Side-chain choices in a minibinder for an Acinetobacter DUF4376 protein

A surface that mixes hydrocarbon with hydroxyl groups poses a double problem for a binder. The nonpolar groups favor being covered, while the polar groups give up water at a cost unless they gain new hydrogen-bond partners. The site considered here, on a DUF4376 domain-containing protein from Acinetobacter, is such a surface, with leucine, valine and methionine lying among serines and threonines. All structures below are computed, and the effects on binding are estimates that have not been tested by experiment.

The target sequence is: MVLYLIKPDGQYAGRIEGTVGEILSQVPPDYNSTTLPPPRETDYWNGSDWVAIGPAPAYYMRFDYGKKKWVDTRKLEDVQKTKWEAIKTERNIYEFGGFEFKDHVFDSDYISQGRILAAVKYGQPTSWTTADNTDVELSAEDLQGLGEALANHINEAHSRSRKARKAIMEATTNDEVDAVLF

The starting design, a 69-residue minibinder, is: GETPEEAKVRNYLDILLNLLRQNVERGDRAEIREILREVREAYGESFPRLYRRFMREYRRMVREWRARQ

Co-folded model of the target and the binder:
């Protein structure tokens, strides 16, 4: 005789084989049993049939057989830390990824930011190669506007990341952290 | 009254009636025959009163299931 063991919460708990007396004396208290084999080792018993739990929605999810629900096993602190690293990466892409001024895209990498600041301080007309390799002539007035556009671009990048960081730190659930956008 | 050993066998037979109910509802005739054979071999001669009760309950279970079809 073969019995398939069922925990109080319905979870499959393995099989036992033997004579009637041997098997029934070995069934733990509060466990149920059936002669119907589970199609999958992860199935749970609903009182009449084995029910599939399906694939996990994400690698960090575990099925809680008592609640019949998938639960998030990640610690909030770890989710927050990972999210902030992702937000910082997006901020850096935005800040250093170029910006528009007078219908052109200007480079905003760390070196280019320094070049723009130096050109603004020098205050003389200059020729500038844009991100798409177009040479443009910039007056002293144009250089002041370029410096202002760069400053605004940088402020936007850091303002967005500060707002995102605040939202991450105020979150009380993993879902709230996951929802934060740059 | 009922001896401790008789109480144990009665409890086992009640578990086996529940397993039989599952197989009657599922229509697993091969499994039903196997359970009935094992019960008869284990308890048919050694606990004849409890065995007769078990068979009466099984027959009632089958009649009630047939009436629902």
């Amino acid at each position: 005789m073969v019995l398939y063991l069922i925990k109080p919460d319905g979870q499959y708990a393995g099989r036992i084989e033997g004579t009637v007396g041997e098997i029934l004396s070995q069934v733990p208290p509060d466990y149920n049993s059936t002669t119907l084999p589970p199609p999958r080792e992860t199935d749970y018993w609903n009182g009449s049939d084995w029910v599939a739990i399906g694939p996990a929605p994400a690698y960090y999810m575990r099925f809680d057989y008592g609640k019949k629900k998938w639960v998030d096993t990640r610690k909030l602190e770890d989710v927050q830390k990972t999210k902030w690293e992702a937000i910082k990466t997006e901020r850096n892409i935005y800040e250093f990824g170029g910006f528009e001024f007078k219908d052109h895209v200007f480079d905003s990498d760390y070196i280019s930011q320094g070049r723009i600041l130096a050109a603004v301080k020098y205050g003389q007309p200059t020729s500038w190669t844009t991100a798409d390799n177009t040479d443009v002539e910039l007056s002293a007035e144009d250089l002041q506007g370029l410096g202002e556009a760069l400053a605004n671009h940088i402020n936007e990048a850091h303002s967005r990341s500060r707002k995102a960081r605040k939202a991450i730190m105020e979150a009380t659930t993993n879902d709230e952290v996951d929802a934060v956008l740059f | 009254g009922e001896t401790p050993e008789e109480a144990k066998v009665r409890n086992y037979l009640d578990i086996l009636l529940n397993l039989l109910r599952q197989n009657v509802e599922r229509g697993d005739r091969a499994e039903i025959r196997e359970i009935l054979r094992e019960v008869r071999e284990a308890y048919g001669e050694s606990f004849p009163r409890l065995y007769r009760r078990f068979m009466r309950e099984y027959r009632r279970m089958v009649r009630e299931w047939r009436a629902r079809q």

Target residues are labeled as such throughout, and all others belong to the binder. On helix 1 of the starting design, Y12, I15 and L16 gather around target L24, with L16 also reaching target M1 and V20. L19 rests on target L3 and T34. Farther along, Q22 hydrogen bonds to target T34 and the backbone of target S33, while N23 and R26 hydrogen bond to target T35. From helix 2, E31 meets target T35 and E38 meets target V20. Each trial modifies the best design so far, called the incumbent, and is judged against it.

In trial 1, the pair R26L+E38L appears to disfavor binding strongly in the prediction. In the incumbent, R26 hydrogen bonds to target T35 and lies against target L36, while E38 covers target V20. Leucine is nonpolar and cannot supply that hydrogen bond. The variant has no reliably modeled bound position, so its contacts are unknown and the loss cannot be divided between the substitutions.

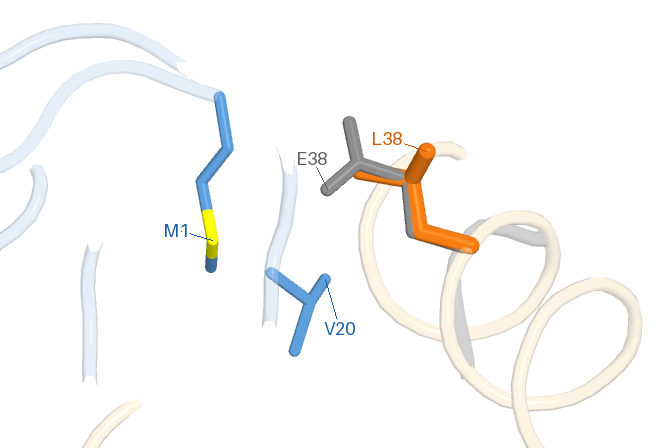
E38L is shown near target M1 and V20, with the variant laid onto the incumbent's pose, the old side chain gray, the new one orange and target residues blue. In every panel, a dashed line is a polar contact in that particular model; some don't hold up in repeat predictions, and the text doesn't count them.

The L19Y variant of trial 2 is predicted to bind much less strongly. L19 sits against the strand residues L3 and T34 of the target, and with tyrosine there the binder cannot be placed with confidence. A plausible inference is that the larger, hydroxyl-bearing ring does not fit the space that leucine fills.

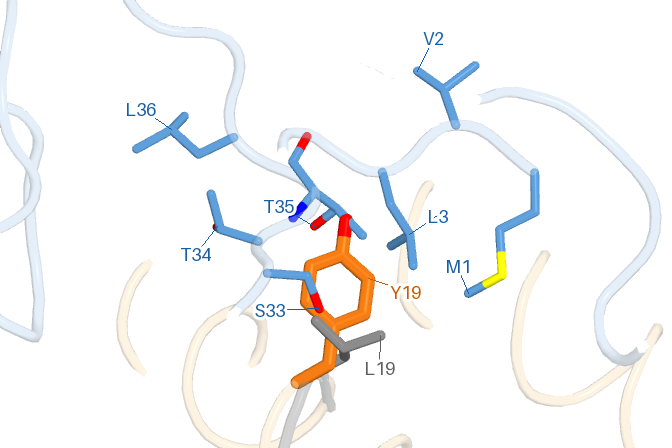
L19Y is overlaid on the incumbent's pose near target L3, S33, T34 and T35.

Trial 3 examines Q22S+E38L. Predicted binding to the target is diminished by the pair. Serine is probably too short to make the hydrogen bonds from Q22 to target S33 and T34, but the glutamate beside target V20 is replaced as well. The modeled complex is too uncertain to show which change matters.

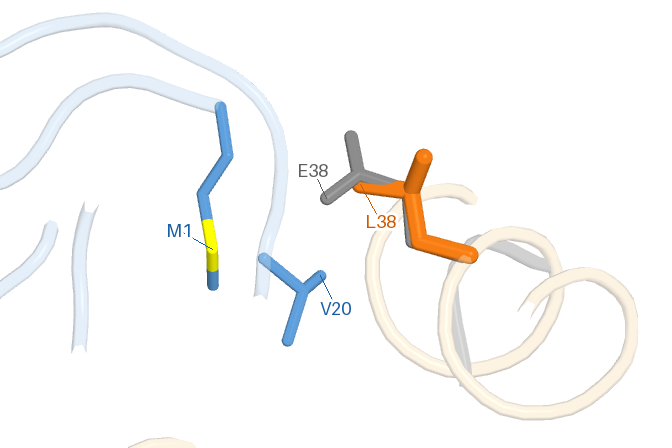
E38L is overlaid on the incumbent's pose beside target M1 and V20.

In trial 4, I35H is expected to render the binder far less potent at binding than the incumbent. I35, on helix 2, only grazes target M1 and T35, and the variant yields no dependable pose. Such light contact hardly explains the loss, although a polar ring may disturb packing between the binder's helices or against the target.

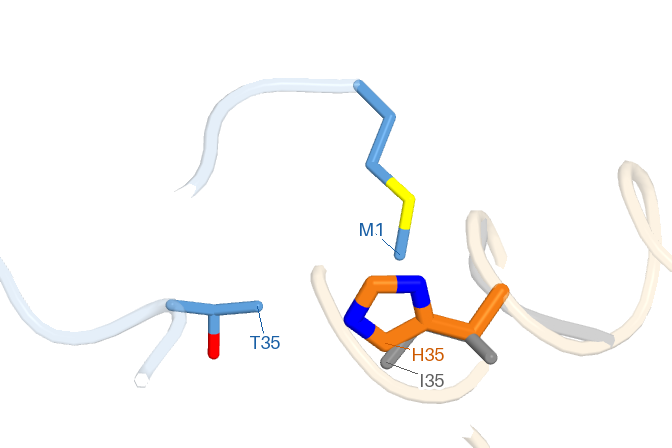
I35H is overlaid on the incumbent's pose beside target M1 and T35.

Taken together, the substitutions L16I+L19V of trial 5 appear to disfavor binding greatly in the model. The original leucines span target M1, L3, V20, L24 and T34, whereas the contacts of their replacements cannot be established. Isoleucine and valine are still nonpolar, but both branch next to the backbone, and valine is shorter and less suited to a helix. Shape therefore seems to matter at one or both positions.

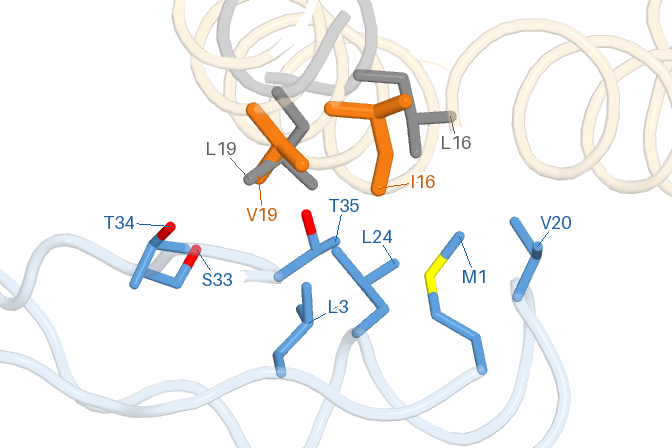
L16I+L19V is shown with target M1, L3, V20, L24 and T34.

The L19A+R26K variant of trial 6 is computed to bind far less strongly. Alanine lacks most of the hydrocarbon that L19 presents to target L3 and T34. Lysine keeps the charge of R26 but lacks its guanidinium group, a versatile hydrogen-bond donor. Either change could be responsible, and no trustworthy bound structure emerges to separate them.

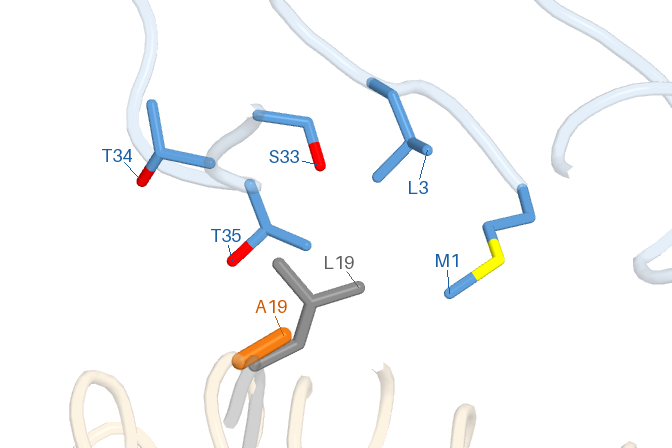
L19A is overlaid on the incumbent's pose near target L3, S33 and T34.

Trial 7 examines E31M. Predicted binding to the target is greatly enhanced by it. Both glutamate and methionine lie against target T35 from helix 2, and the only other contact change is that L16 parts from target M1, so the contacts alone do not explain the gain. Methionine may cover the threonine without the cost of partly stripping water from a carboxylate. E31M is carried forward in the new incumbent.

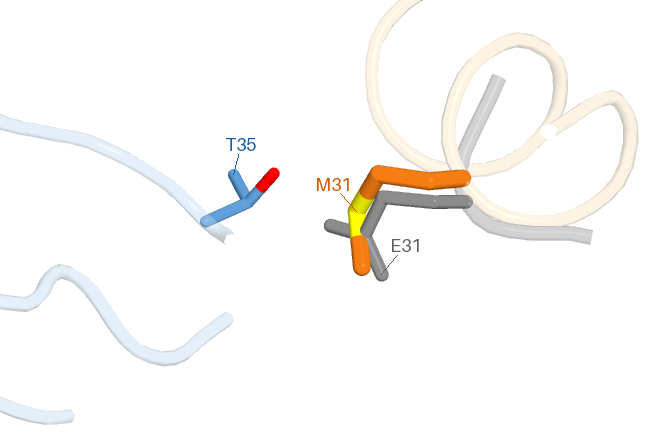
E31M is shown beside target T35.

In trial 8, Y43Q is predicted to make the binder much less potent at binding the target. In the incumbent, Y43 of helix 2 leans on target V20, but glutamine keeps no lasting contact. Y12 also exchanges target S25 for target V20. The broad aromatic ring probably shields the valine in a way that a flexible amide cannot.

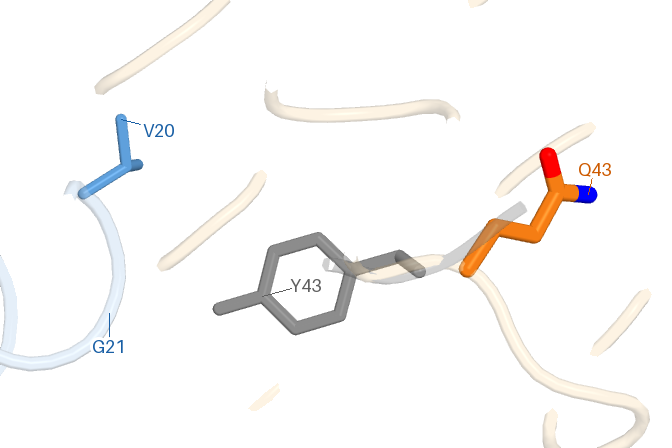
Y43Q is shown with target V20 and G21.

As a pair, I35V+Y43E in trial 9 appears to disfavor binding heavily in the computation. Valine trims a side chain that just reaches target M1 and T35, and glutamate puts a charge in place of the ring on target V20. The variant's placement is uncertain. Losing the tyrosine is a likely cause in view of trial 8, though I35V may contribute.

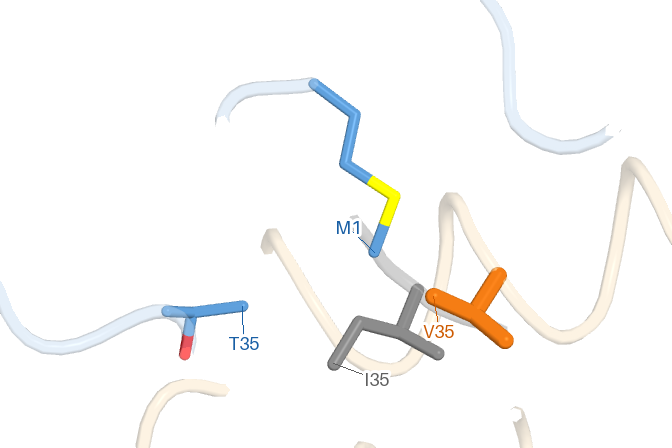
I35V is shown with target M1 and T35.

The L19Y variant of trial 10, now carrying M31, is again expected to bind far less strongly. Leucine here contacts target L3, S33 and T34, while tyrosine leaves the complex without a convincing arrangement. The same result in two backgrounds supports the idea that room at this position is limited.

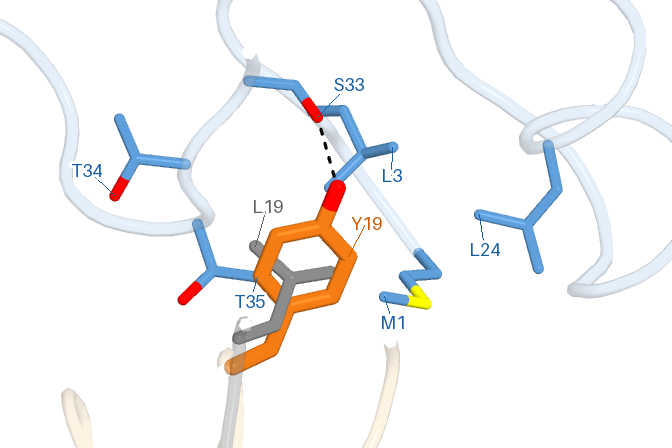
L19Y is shown among target L3, S33, T34 and T35.

Trial 11 examines Y12I+Q22S. Modeled binding is sharply diminished by the pair. Isoleucine keeps the tyrosine's contact with target L24 but not with target S25, and L16 slips off target L24. Serine holds none of the contacts that Q22 makes with target S33 and T34. The missing hydrogen bonds offer a reasonable explanation, but Q22S is not tested alone.

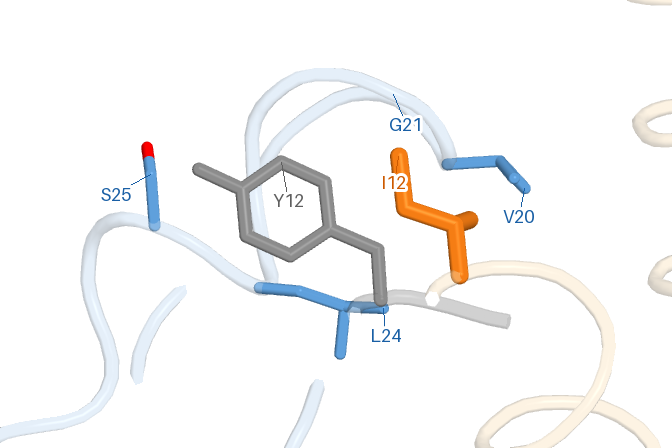
Y12I is shown with target V20, G21, L24 and S25.

In trial 12, R21K is computed to leave the binder far less potent at binding than the incumbent. R21 of helix 1 merely brushes target G47, lysine makes no persistent contact, and the binder shifts on the target. So slight a contact does not account for the loss, but keeping the positive charge is evidently not enough in the model.

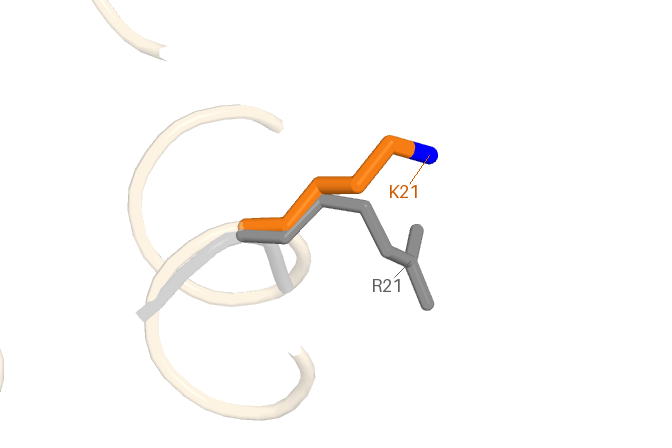
R21K is shown with the earlier binder laid onto the new pose and no target residue near enough to draw.

Taken on its own in trial 13, R26L appears to disfavor binding strongly in the prediction. In this incumbent R26 lies along target L36 without its earlier hydrogen bond to target T35. Leucine might seem a natural partner for another leucine, yet the variant cannot be positioned reliably. The reach or the charge of arginine may be what counts.

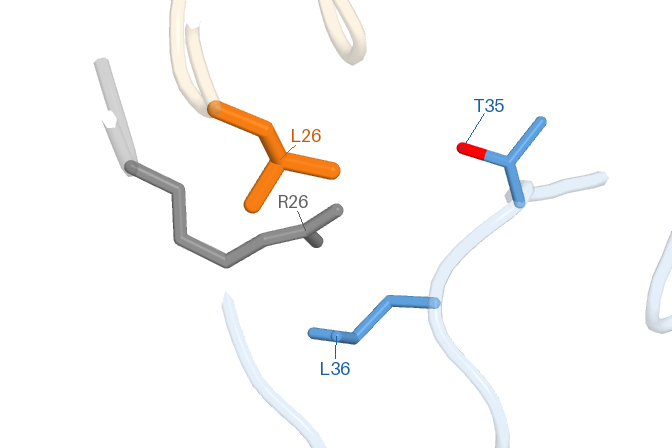
R26L is shown with target T35 and L36.

The Y12E+V39T variant of trial 14 is predicted to bind more strongly. Glutamate stays against target L24 and gives up target S25, while position 39 on helix 2 has no lasting target contact as either valine or threonine. Elsewhere, I15 gains target V27 and Q22 gains target W45, which suggests that helix 1 settles more snugly. Neither substitution can be credited alone, and both join E31M in the new incumbent.

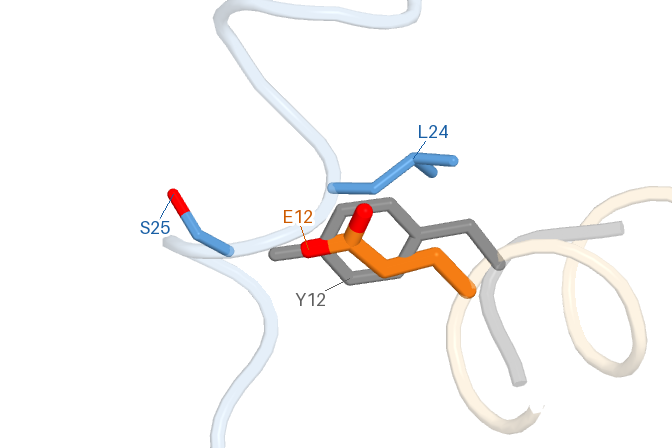
Y12E is shown with target L24 and S25.

Trial 15 examines E38D. Computed binding is essentially unaffected by it. The shorter aspartate still touches target V20 but loses the hydrogen bond that E38 now makes to that residue's backbone. Meanwhile N18 gains a hydrogen bond to target N32, A42 meets target V20, and L19 trades target S33 for target T35. These changes may offset one another, and the incumbent keeps E38.

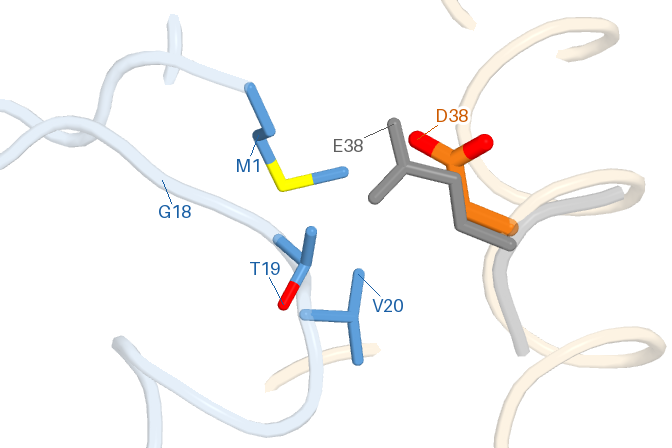
E38D is shown with target M1, G18, T19 and V20.

In trial 16, E12T+R26L is expected to render the binder much less potent at binding. Threonine preserves the contact with target L24, but leucine fails to hold target L36 as arginine does. I15 also loses target V27, L19 loses target S33 and Q22 loses target W45. Trial 13 makes R26L the likelier cause, without excluding a cost from E12T.

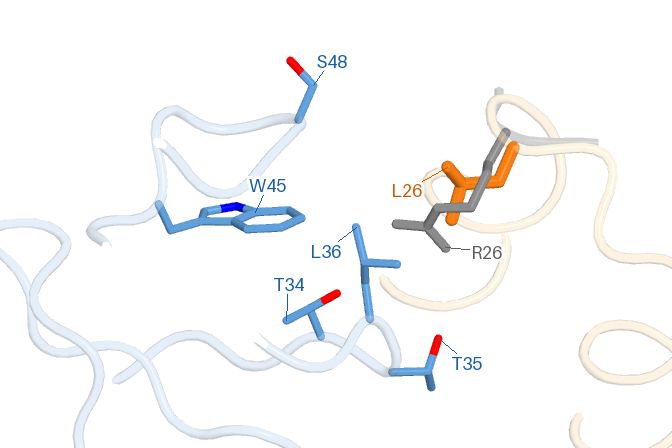
R26L is shown with target T35, L36 and W45.

Taken together, the substitutions D14Y+I15F of trial 17 appear to disfavor binding in the model. Position 14 makes no sustained target contact before or after. Phenylalanine retains the contacts of I15 with target L24 and V27 and adds target S33, and R26 regains its hydrogen bond to target T35. However, L19 loses target S33 and Q22 loses target W45. The larger ring may crowd its neighbors, although D14Y could also play a part.

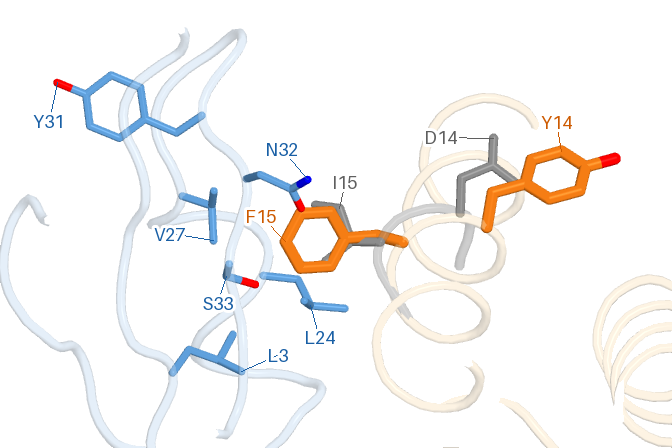
D14Y+I15F is shown with target L24, V27, N32 and S33.

The M31R variant of trial 18 is predicted to bind about as strongly as the incumbent, which keeps M31. Arginine lies against target T35 just as methionine does, so the position does not seem to demand a wholly nonpolar residue. Their shared advantage over glutamate may be a long, flexible side chain that carries no negative charge.

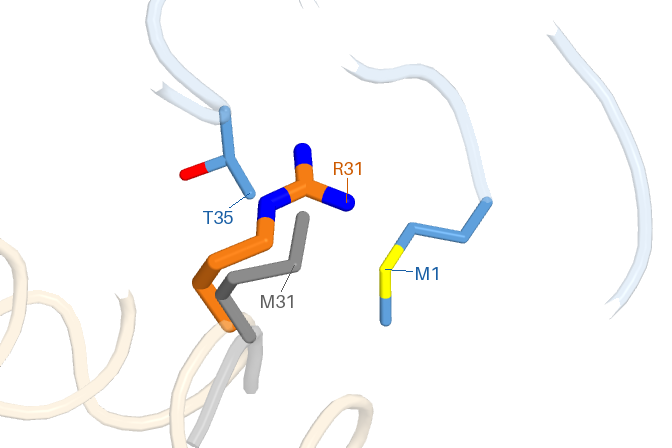
M31R is shown with target M1 and T35.

The best design of the series is therefore Y12E+E31M+V39T. Its interface is modeled with confidence, and it is predicted to bind far more strongly than the starting design.

Its sequence is: GETPEEAKVRNELDILLNLLRQNVERGDRAMIREILRETREAYGESFPRLYRRFMREYRRMVREWRARQ

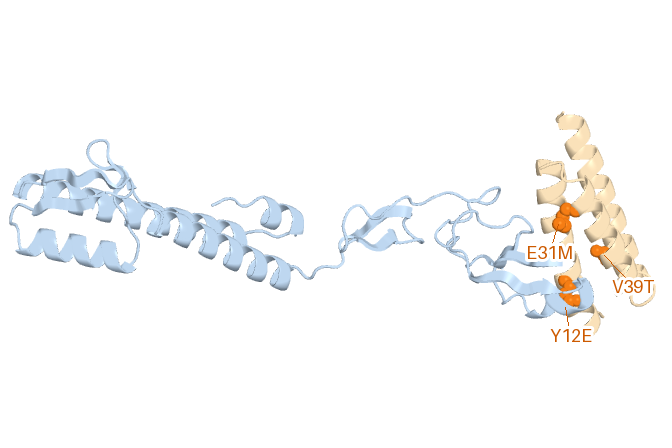
The whole final complex is shown with the target pale blue, the binder pale orange and the side chains that differ from the start as orange spheres.

For this target, the predictions favor an aliphatic core on helix 1, with I15 and L16 covering target V20, L24 and V27 between them and L19 seated on target L3, S33 and T34. Beside this core they favor polar side chains of sufficient reach, with Q22 and N23 hydrogen bonding along target S33 to T35 and R26 lying against target L36. Arginine is also preferred to lysine at position 21. On helix 2, methionine or arginine suits position 31, isoleucine suits position 35, and target V20 is best met by the ring of Y43 together with either glutamate or aspartate at position 38. E12 and T39 are favored as a pair.

The clearest things to avoid are tyrosine at position 19, leucine at 26, glutamate at 31, histidine at 35 and glutamine at 43. Combined substitutions also argue, less directly, against shortening L19 or Q22, enlarging I15 or placing leucine at 38. Overall, the predictions favor side chains matched in shape and length to each part of this mixed surface over a general increase in size or hydrophobicity.